A proline in one of its helices is the most distinctive residue at this site on the target, a DUF4268 domain-containing protein from Bacteroidota. Around it lie hydrophobic side chains, several acidic residues and a few lysines. The binder is a 74-residue minibinder. Every structure and outcome here is a prediction, and nothing comes from a binding measurement.

Target sequence: MYSKQEAAVIRHRFWTALGKYLAPIPFAGNEKQNWINYKTGIKNIFFKTFADNKKASACIELAMASEEQREKKFHLLLNLIKQSGSSLKDWQTEKKSYNEQGKPVALIYMDLYPVNIYKEEDWPLVIGFLKEKMIAFDAFWTQYKDIIEHDPGANCIDK

Starting binder sequence: MSFSEAERRAIRQFVERYEIIRFLFGREEARRLFARAARRVRSEAGASILRRFGFDPRDPEGVEAFVDRLRRAQ

The two are predicted to dock like this:
């Protein structure tokens, strides 16, 4: 059992170790990026990673306020994933969900469970999982970002 | 030797697991920690690879030879 301060230290060490492991891996694109804090370059589309005492997750979050535009973008992403043959085709989807702030979102995600980052013996499994998902996302995103960004509903409605 | 798609994924996962453990904990610890992880394999494909390559998870000294064989099988 860990205090709040001890847990925070362990979390910091985990994400630091992951970042160091990922650092030599090149991004598919030429743009400056950060594996741990990936910038999609499209408003209201986030790539988030998460790990705690129960699971690890990699998640594409669509957070446009307009439900209509969120659903259009969601289906566009699913179609592009399918056409690409990306491993993202195996990810789970939730067309209607809520994020940690209570805002309506659509999610395309994969969970690894059970794992616990407060057990260092789980770190290799969690790191391998997150690396695989980050690389798959980056490859997909780099290939399709321009199409996704220029969809008529992507940036025009969510002012 | 012929491998299913699931077995090919397991081979890649075993090699990667060893590489991550070695990165995190160093070479000496990697043998012991990898062997420990191999004893806990739950997937049918992972168990098949351990069996087909004859890896004994109770023997950490065999880990590097096993991983090298897996690399050649990729």

Each variant adds one mutation to the running best and is compared with it. Mutated positions always belong to the binder.

## Variant 1: position 17

The mutation is R to N at position 17, in helix 1, where the arginine packs against target P124 and L125. It is expected to weaken binding, so the starting design stays. The asparagine only grazes P124, probably because it lacks the long aliphatic stem that lets arginine cover a nonpolar patch. Binder E16 gains a hydrogen bond to target Y21, while binder R36 loses its salt bridge to target E121.

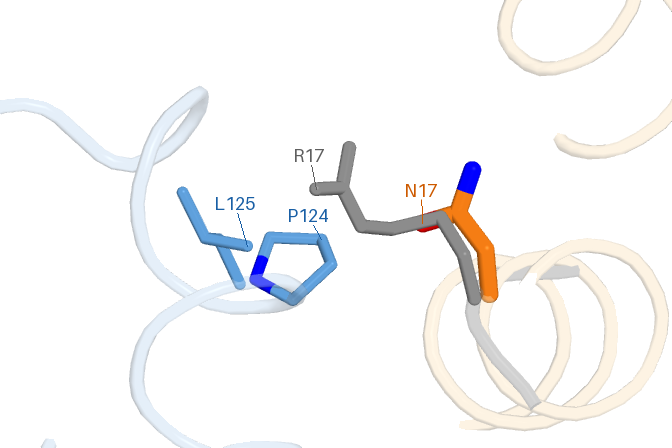
R to N at position 17 beside target P124 and L125, with the old side chain in gray, the new one in orange and target residues in blue. Dashes in these pictures mark polar contacts in a single prediction; only those that persist from model to model count as bonds in the text.

## Variant 2: position 24

Next is L to V at position 24, a helix 1 leucine resting on target W123, P124 and I127. This variant is predicted to be a far worse binder than the running best and is dropped. No reliable binding pose emerges, so its contacts are unknown. Valine is shorter and less suited to a helix, and may fail to reach this hydrophobic cluster.

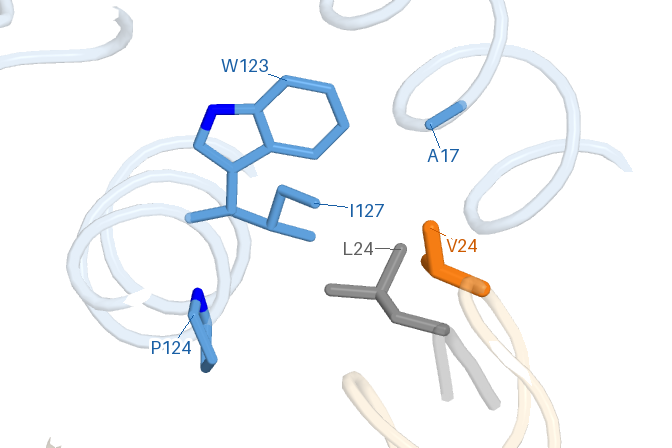
L to V at position 24, with target A17, W123, P124 and I127.

## Variant 3: position 25

F to M at position 25 replaces a helix 1 ring that lies against target E120 and P124. With it, the binder is modelled to grip the target far worse, and the phenylalanine stays. The complex cannot be placed with confidence. One possibility is that flexible methionine supports this part of the helix less well than a more rigid side chain.

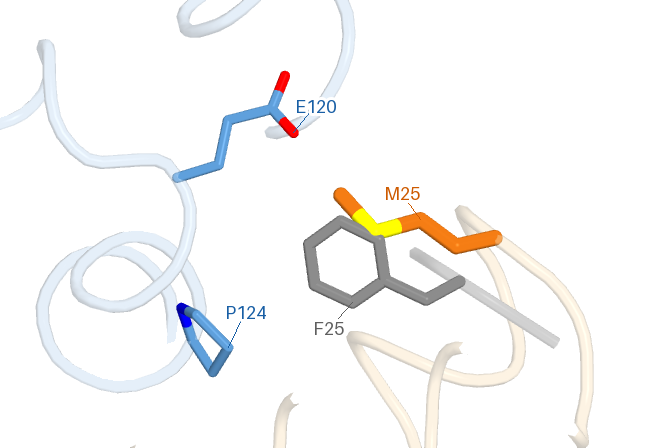
F to M at position 25, with target E120 and P124.

## Variant 4: position 23

F to Y at position 23 adds a hydroxyl to the helix 1 ring that packs on target K20 and Y21. Introducing it sharply lowers the predicted affinity, and it is not kept. There is no dependable pose to inspect. The hydroxyl may crowd the contact or be buried without a hydrogen-bond partner.

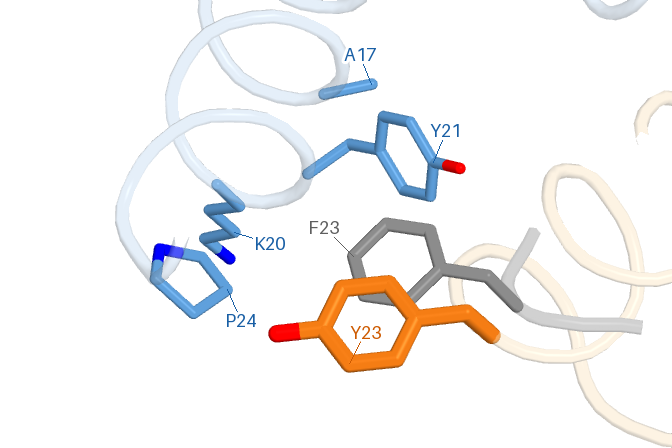
F to Y at position 23, with target A17, K20, Y21 and P24.

## Variant 5: position 37

A to L at position 37 changes a helix 2 alanine that has no steady contact with the target. Once the binder acquires it, the complex is predicted to be far more stable, and this variant becomes the running best.

The leucine packs on target P124 and L125, likely covering nonpolar surface that alanine is too short to reach. Binder L33 now rests on target E121, and binder R17 gives up its contact with P124. Binder R9 gains a salt bridge to target E132, though it also comes near the like charge of target K133.

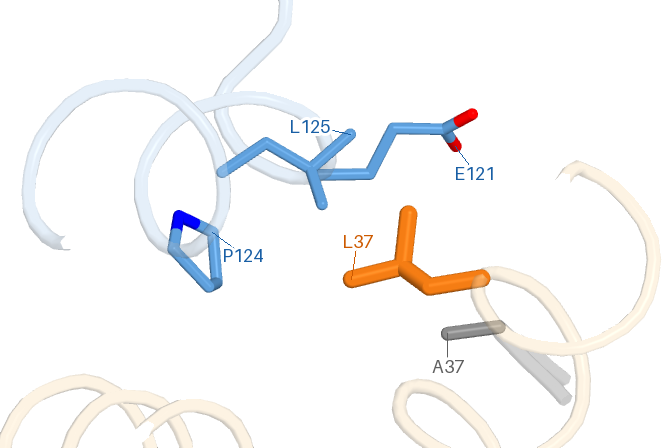
A to L at position 37, with target E121, P124 and L125.

## Variant 6: position 21

I to F at position 21 enlarges a helix 1 side chain that packs on target P124. In the computed complex this is an affinity-reducing change, so the isoleucine stays. The ring touches target E121 as well as P124, but binder L24 comes off P124 and binder E16 stops packing on target K131. Although other contacts form, the added bulk seems to push neighbors out of place.

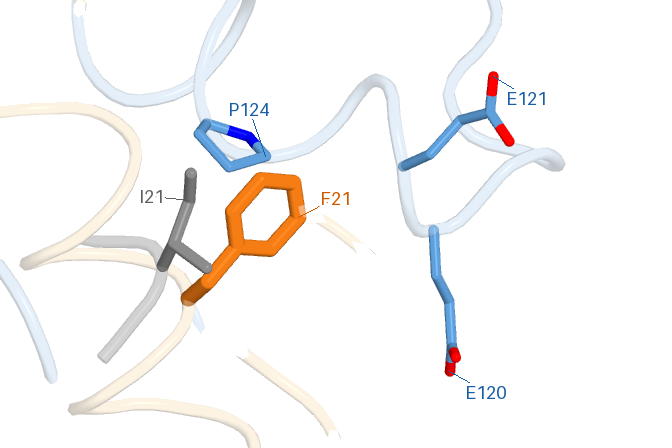
I to F at position 21, with target E120, E121 and P124.

## Variant 7: position 16

E to D at position 16 shortens an acidic residue in helix 1. The glutamate hydrogen-bonds to target Y21, and both packs against and forms a salt bridge with target K131. The mutation is expected to improve binding and is carried forward.

Aspartate keeps only the salt bridge. Binder Q13 gains a hydrogen bond to target E132, while binder R9 loses both its bridge to E132 and its closeness to target K133. The benefit may come from this rearrangement, or from pairing with K131 through a less flexible side chain.

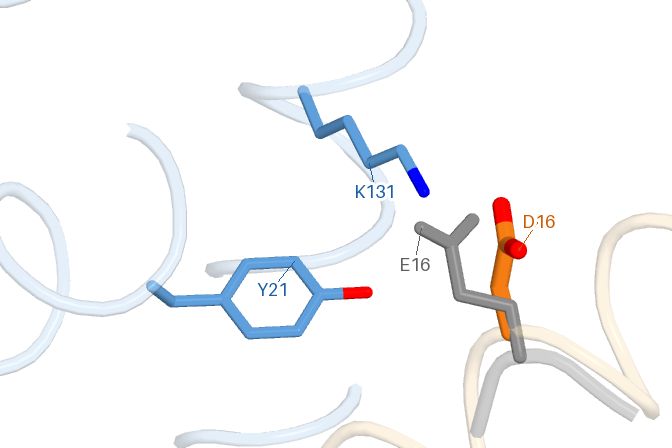
E to D at position 16, with target Y21 and K131.

## Variant 8: position 37

L to I at position 37 swaps the leucine on target P124 and L125 for its isomer. The variant is computed to bind far worse than the running best, so leucine remains. Its placement on the target is uncertain. Isoleucine branches next to the backbone, which suggests that shape matters here as well as hydrophobicity.

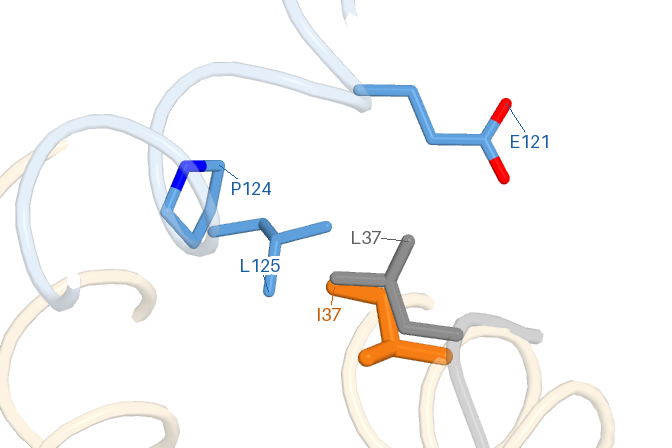
L to I at position 37, with target E121, P124 and L125.

## Variant 9: position 9

R to P at position 9 removes a helix 1 arginine that now only brushes target E132. With proline, the predicted grip on the target is worse, and the mutation is dropped. The new residue makes no lasting target contact. So little contact is lost that a disturbed helix is a plausible cause, since proline cannot donate a backbone hydrogen bond.

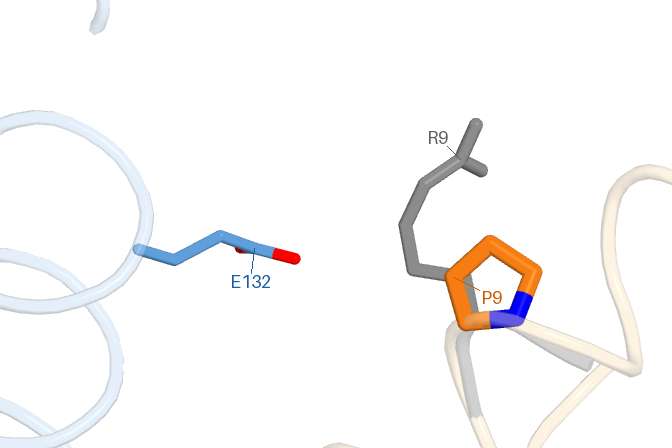
R to P at position 9, with target E132.

## Variant 10: position 21

I to D at position 21 puts a charge where isoleucine meets target P124. Introducing it greatly lowers the modelled affinity, leaving the running best unchanged. Aspartate still packs on P124, and binder R17 shifts from target L125 to P124. The contacts of binder Q13 with target E132 and binder L33 with target E121 disappear. A carboxylate is probably costly against a proline ring and near acidic target E120 and E121.

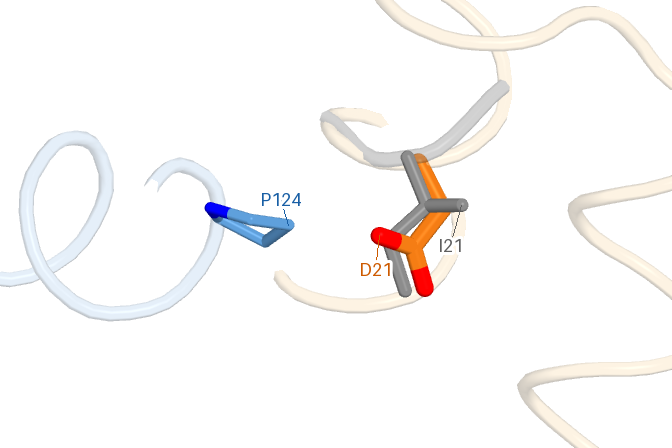
I to D at position 21, with target P124.

## Variant 11: position 21

I to S at position 21 replaces the same isoleucine on target P124 with a small, uncharged residue. With this mutation the complex is expected to be more stable, and the variant becomes the running best.

Serine itself hardly touches P124, but binder L33 now packs on that proline, and binder E5 forms a salt bridge with target K89. A small side chain here may leave room for the two helices to settle around P124.

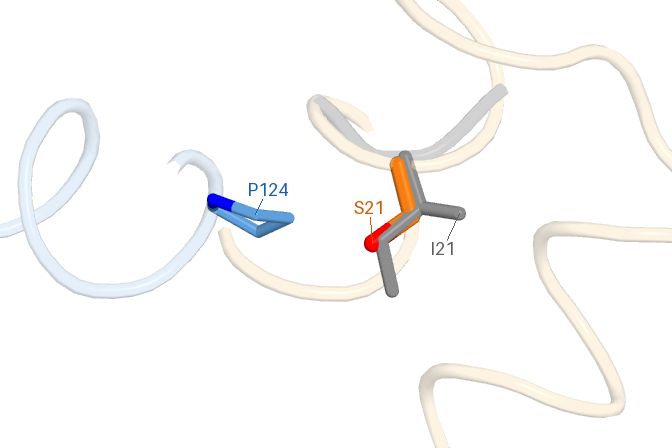
I to S at position 21, with target P124.

## Variant 12: position 20

I to V at position 20 trims a methyl group from a helix 1 residue that packs on target Y21, P124 and I127. This is predicted to be a strongly affinity-reducing change and is not kept. Valine touches the same target residues, but binder L37 loses its contact with P124. The smaller side chain may fill the space less snugly and alter how the binder sits.

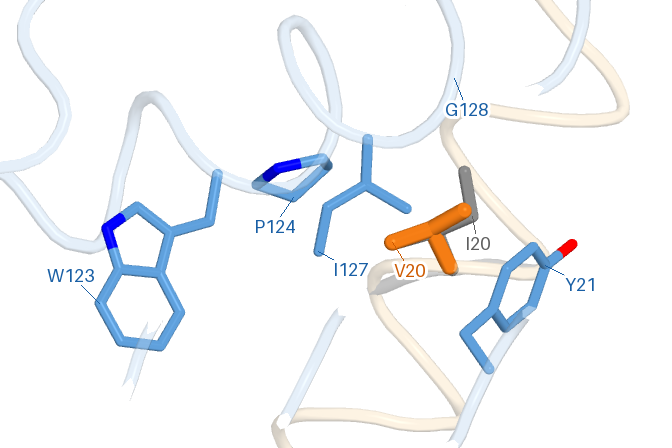
I to V at position 20, with target Y21, W123, P124, I127 and G128.

## Variant 13: position 21

S to V at position 21 puts a branched, nonpolar residue where serine skims target P124. It is expected to weaken binding greatly, so serine stays. Valine packs on P124, and the salt bridge from binder E5 to target K89 is lost. As with isoleucine, direct packing from this position seems to compromise the fit elsewhere.

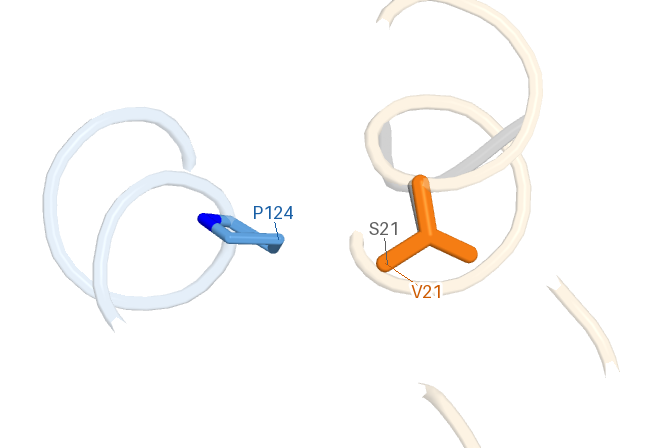
S to V at position 21, with target P124.

## Variant 14: position 20

I to S at position 20 places a small polar residue where isoleucine contacts target Y21, P124 and I127. The result is a far worse predicted binder than the running best and is set aside. Serine reaches only Y21, likely leaving the hydrophobic patch underfilled. Binder D16 gains packing on target K131, while binder E5 loses its bridge to target K89.

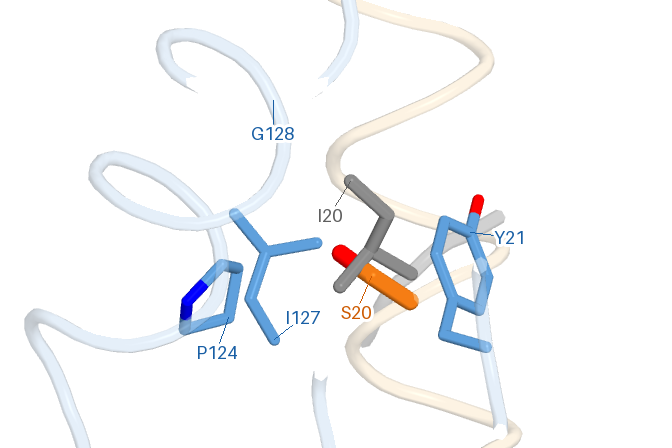
I to S at position 20, with target Y21, P124, I127 and G128.

## Variant 15: position 21

S to F at position 21 puts an aromatic ring in place of the serine that lightly touches target P124. With it, the binder is computed to hold the target far worse, and serine is retained. No trustworthy pose is found. Crowding is a likely cause, consistent with phenylalanine also falling short of isoleucine here.

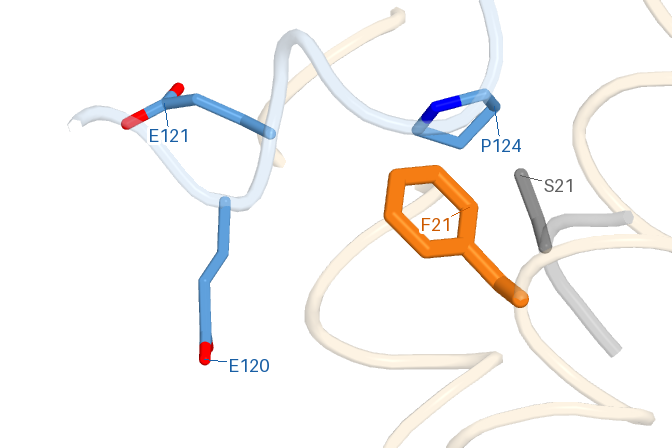
S to F at position 21, with target E120, E121 and P124.

## Variant 16: position 20

I to T at position 20 keeps the branching of the isoleucine on target Y21, P124 and I127, but is smaller and more polar. Introducing it lowers the predicted affinity steeply, so it is dropped. The binding mode is unresolved. Taken with valine and serine, the result suggests that this spot needs isoleucine's full nonpolar volume.

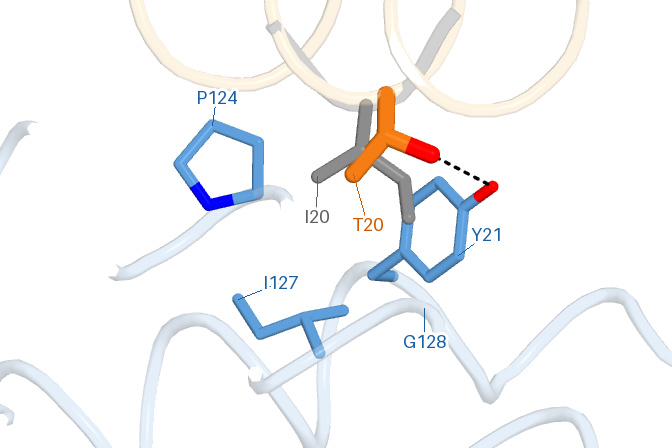
I to T at position 20, with target Y21, P124, I127 and G128.

## Variant 17: position 25

F to L at position 25 exchanges the ring on target E120 and P124 for an aliphatic side chain. The complex is predicted to be about as stable as before, and the running best stands. Leucine makes no steady target contact, and binder E5 loses its bridge to target K89. The ring's contacts thus appear dispensable in this design. The contacts do not explain why methionine fares so much worse, though that mutation is made in the starting design.

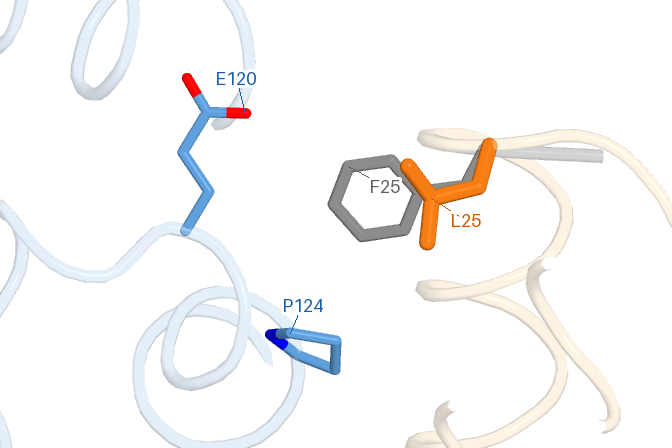
F to L at position 25, with target E120 and P124.

## The overall best design

The best design is variant 11, which carries A to L at position 37, E to D at position 16 and I to S at position 21. It is predicted to bind far better than the starting design, with a confidently modelled interface.

Final binder sequence: MSFSEAERRAIRQFVDRYEISRFLFGREEARRLFARLARRVRSEAGASILRRFGFDPRDPEGVEAFVDRLRRAQ

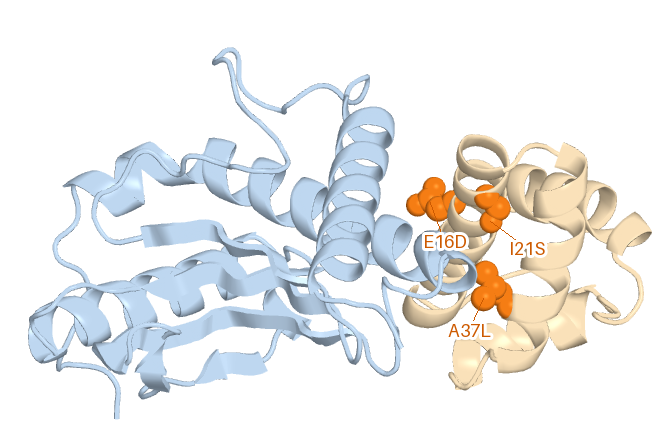
The whole final complex, with the target in pale blue, the binder in pale orange and the side chains that differ from the start as orange spheres.

## What this target wants

The predictions favor closely fitted hydrophobic packing around target P124. Binder I20 and L24 cover it along with target Y21, W123 and I127, binder L37 covers P124 and L125, and binder F23 lies on target K20 and Y21. Binder L33 and F25 also touch P124, although position 25 tolerates leucine. At position 21, small, uncharged serine does best among the residues tried.

Around this core, the predictions favor aspartate at position 16 to pair with target K131, and a long side chain such as arginine at position 17 to reach target L125. The model also pairs binder E5, Q13, R36 and R40 with target K89, E132, E121 and D122 respectively, though no variant mutates these residues.

The predictions argue against smaller or polar residues at position 20, bulk or negative charge at 21, a hydroxyl on the ring at 23, methionine at 25, proline at 9, and replacing the leucines at 24 and 37 with residues that branch next to the backbone.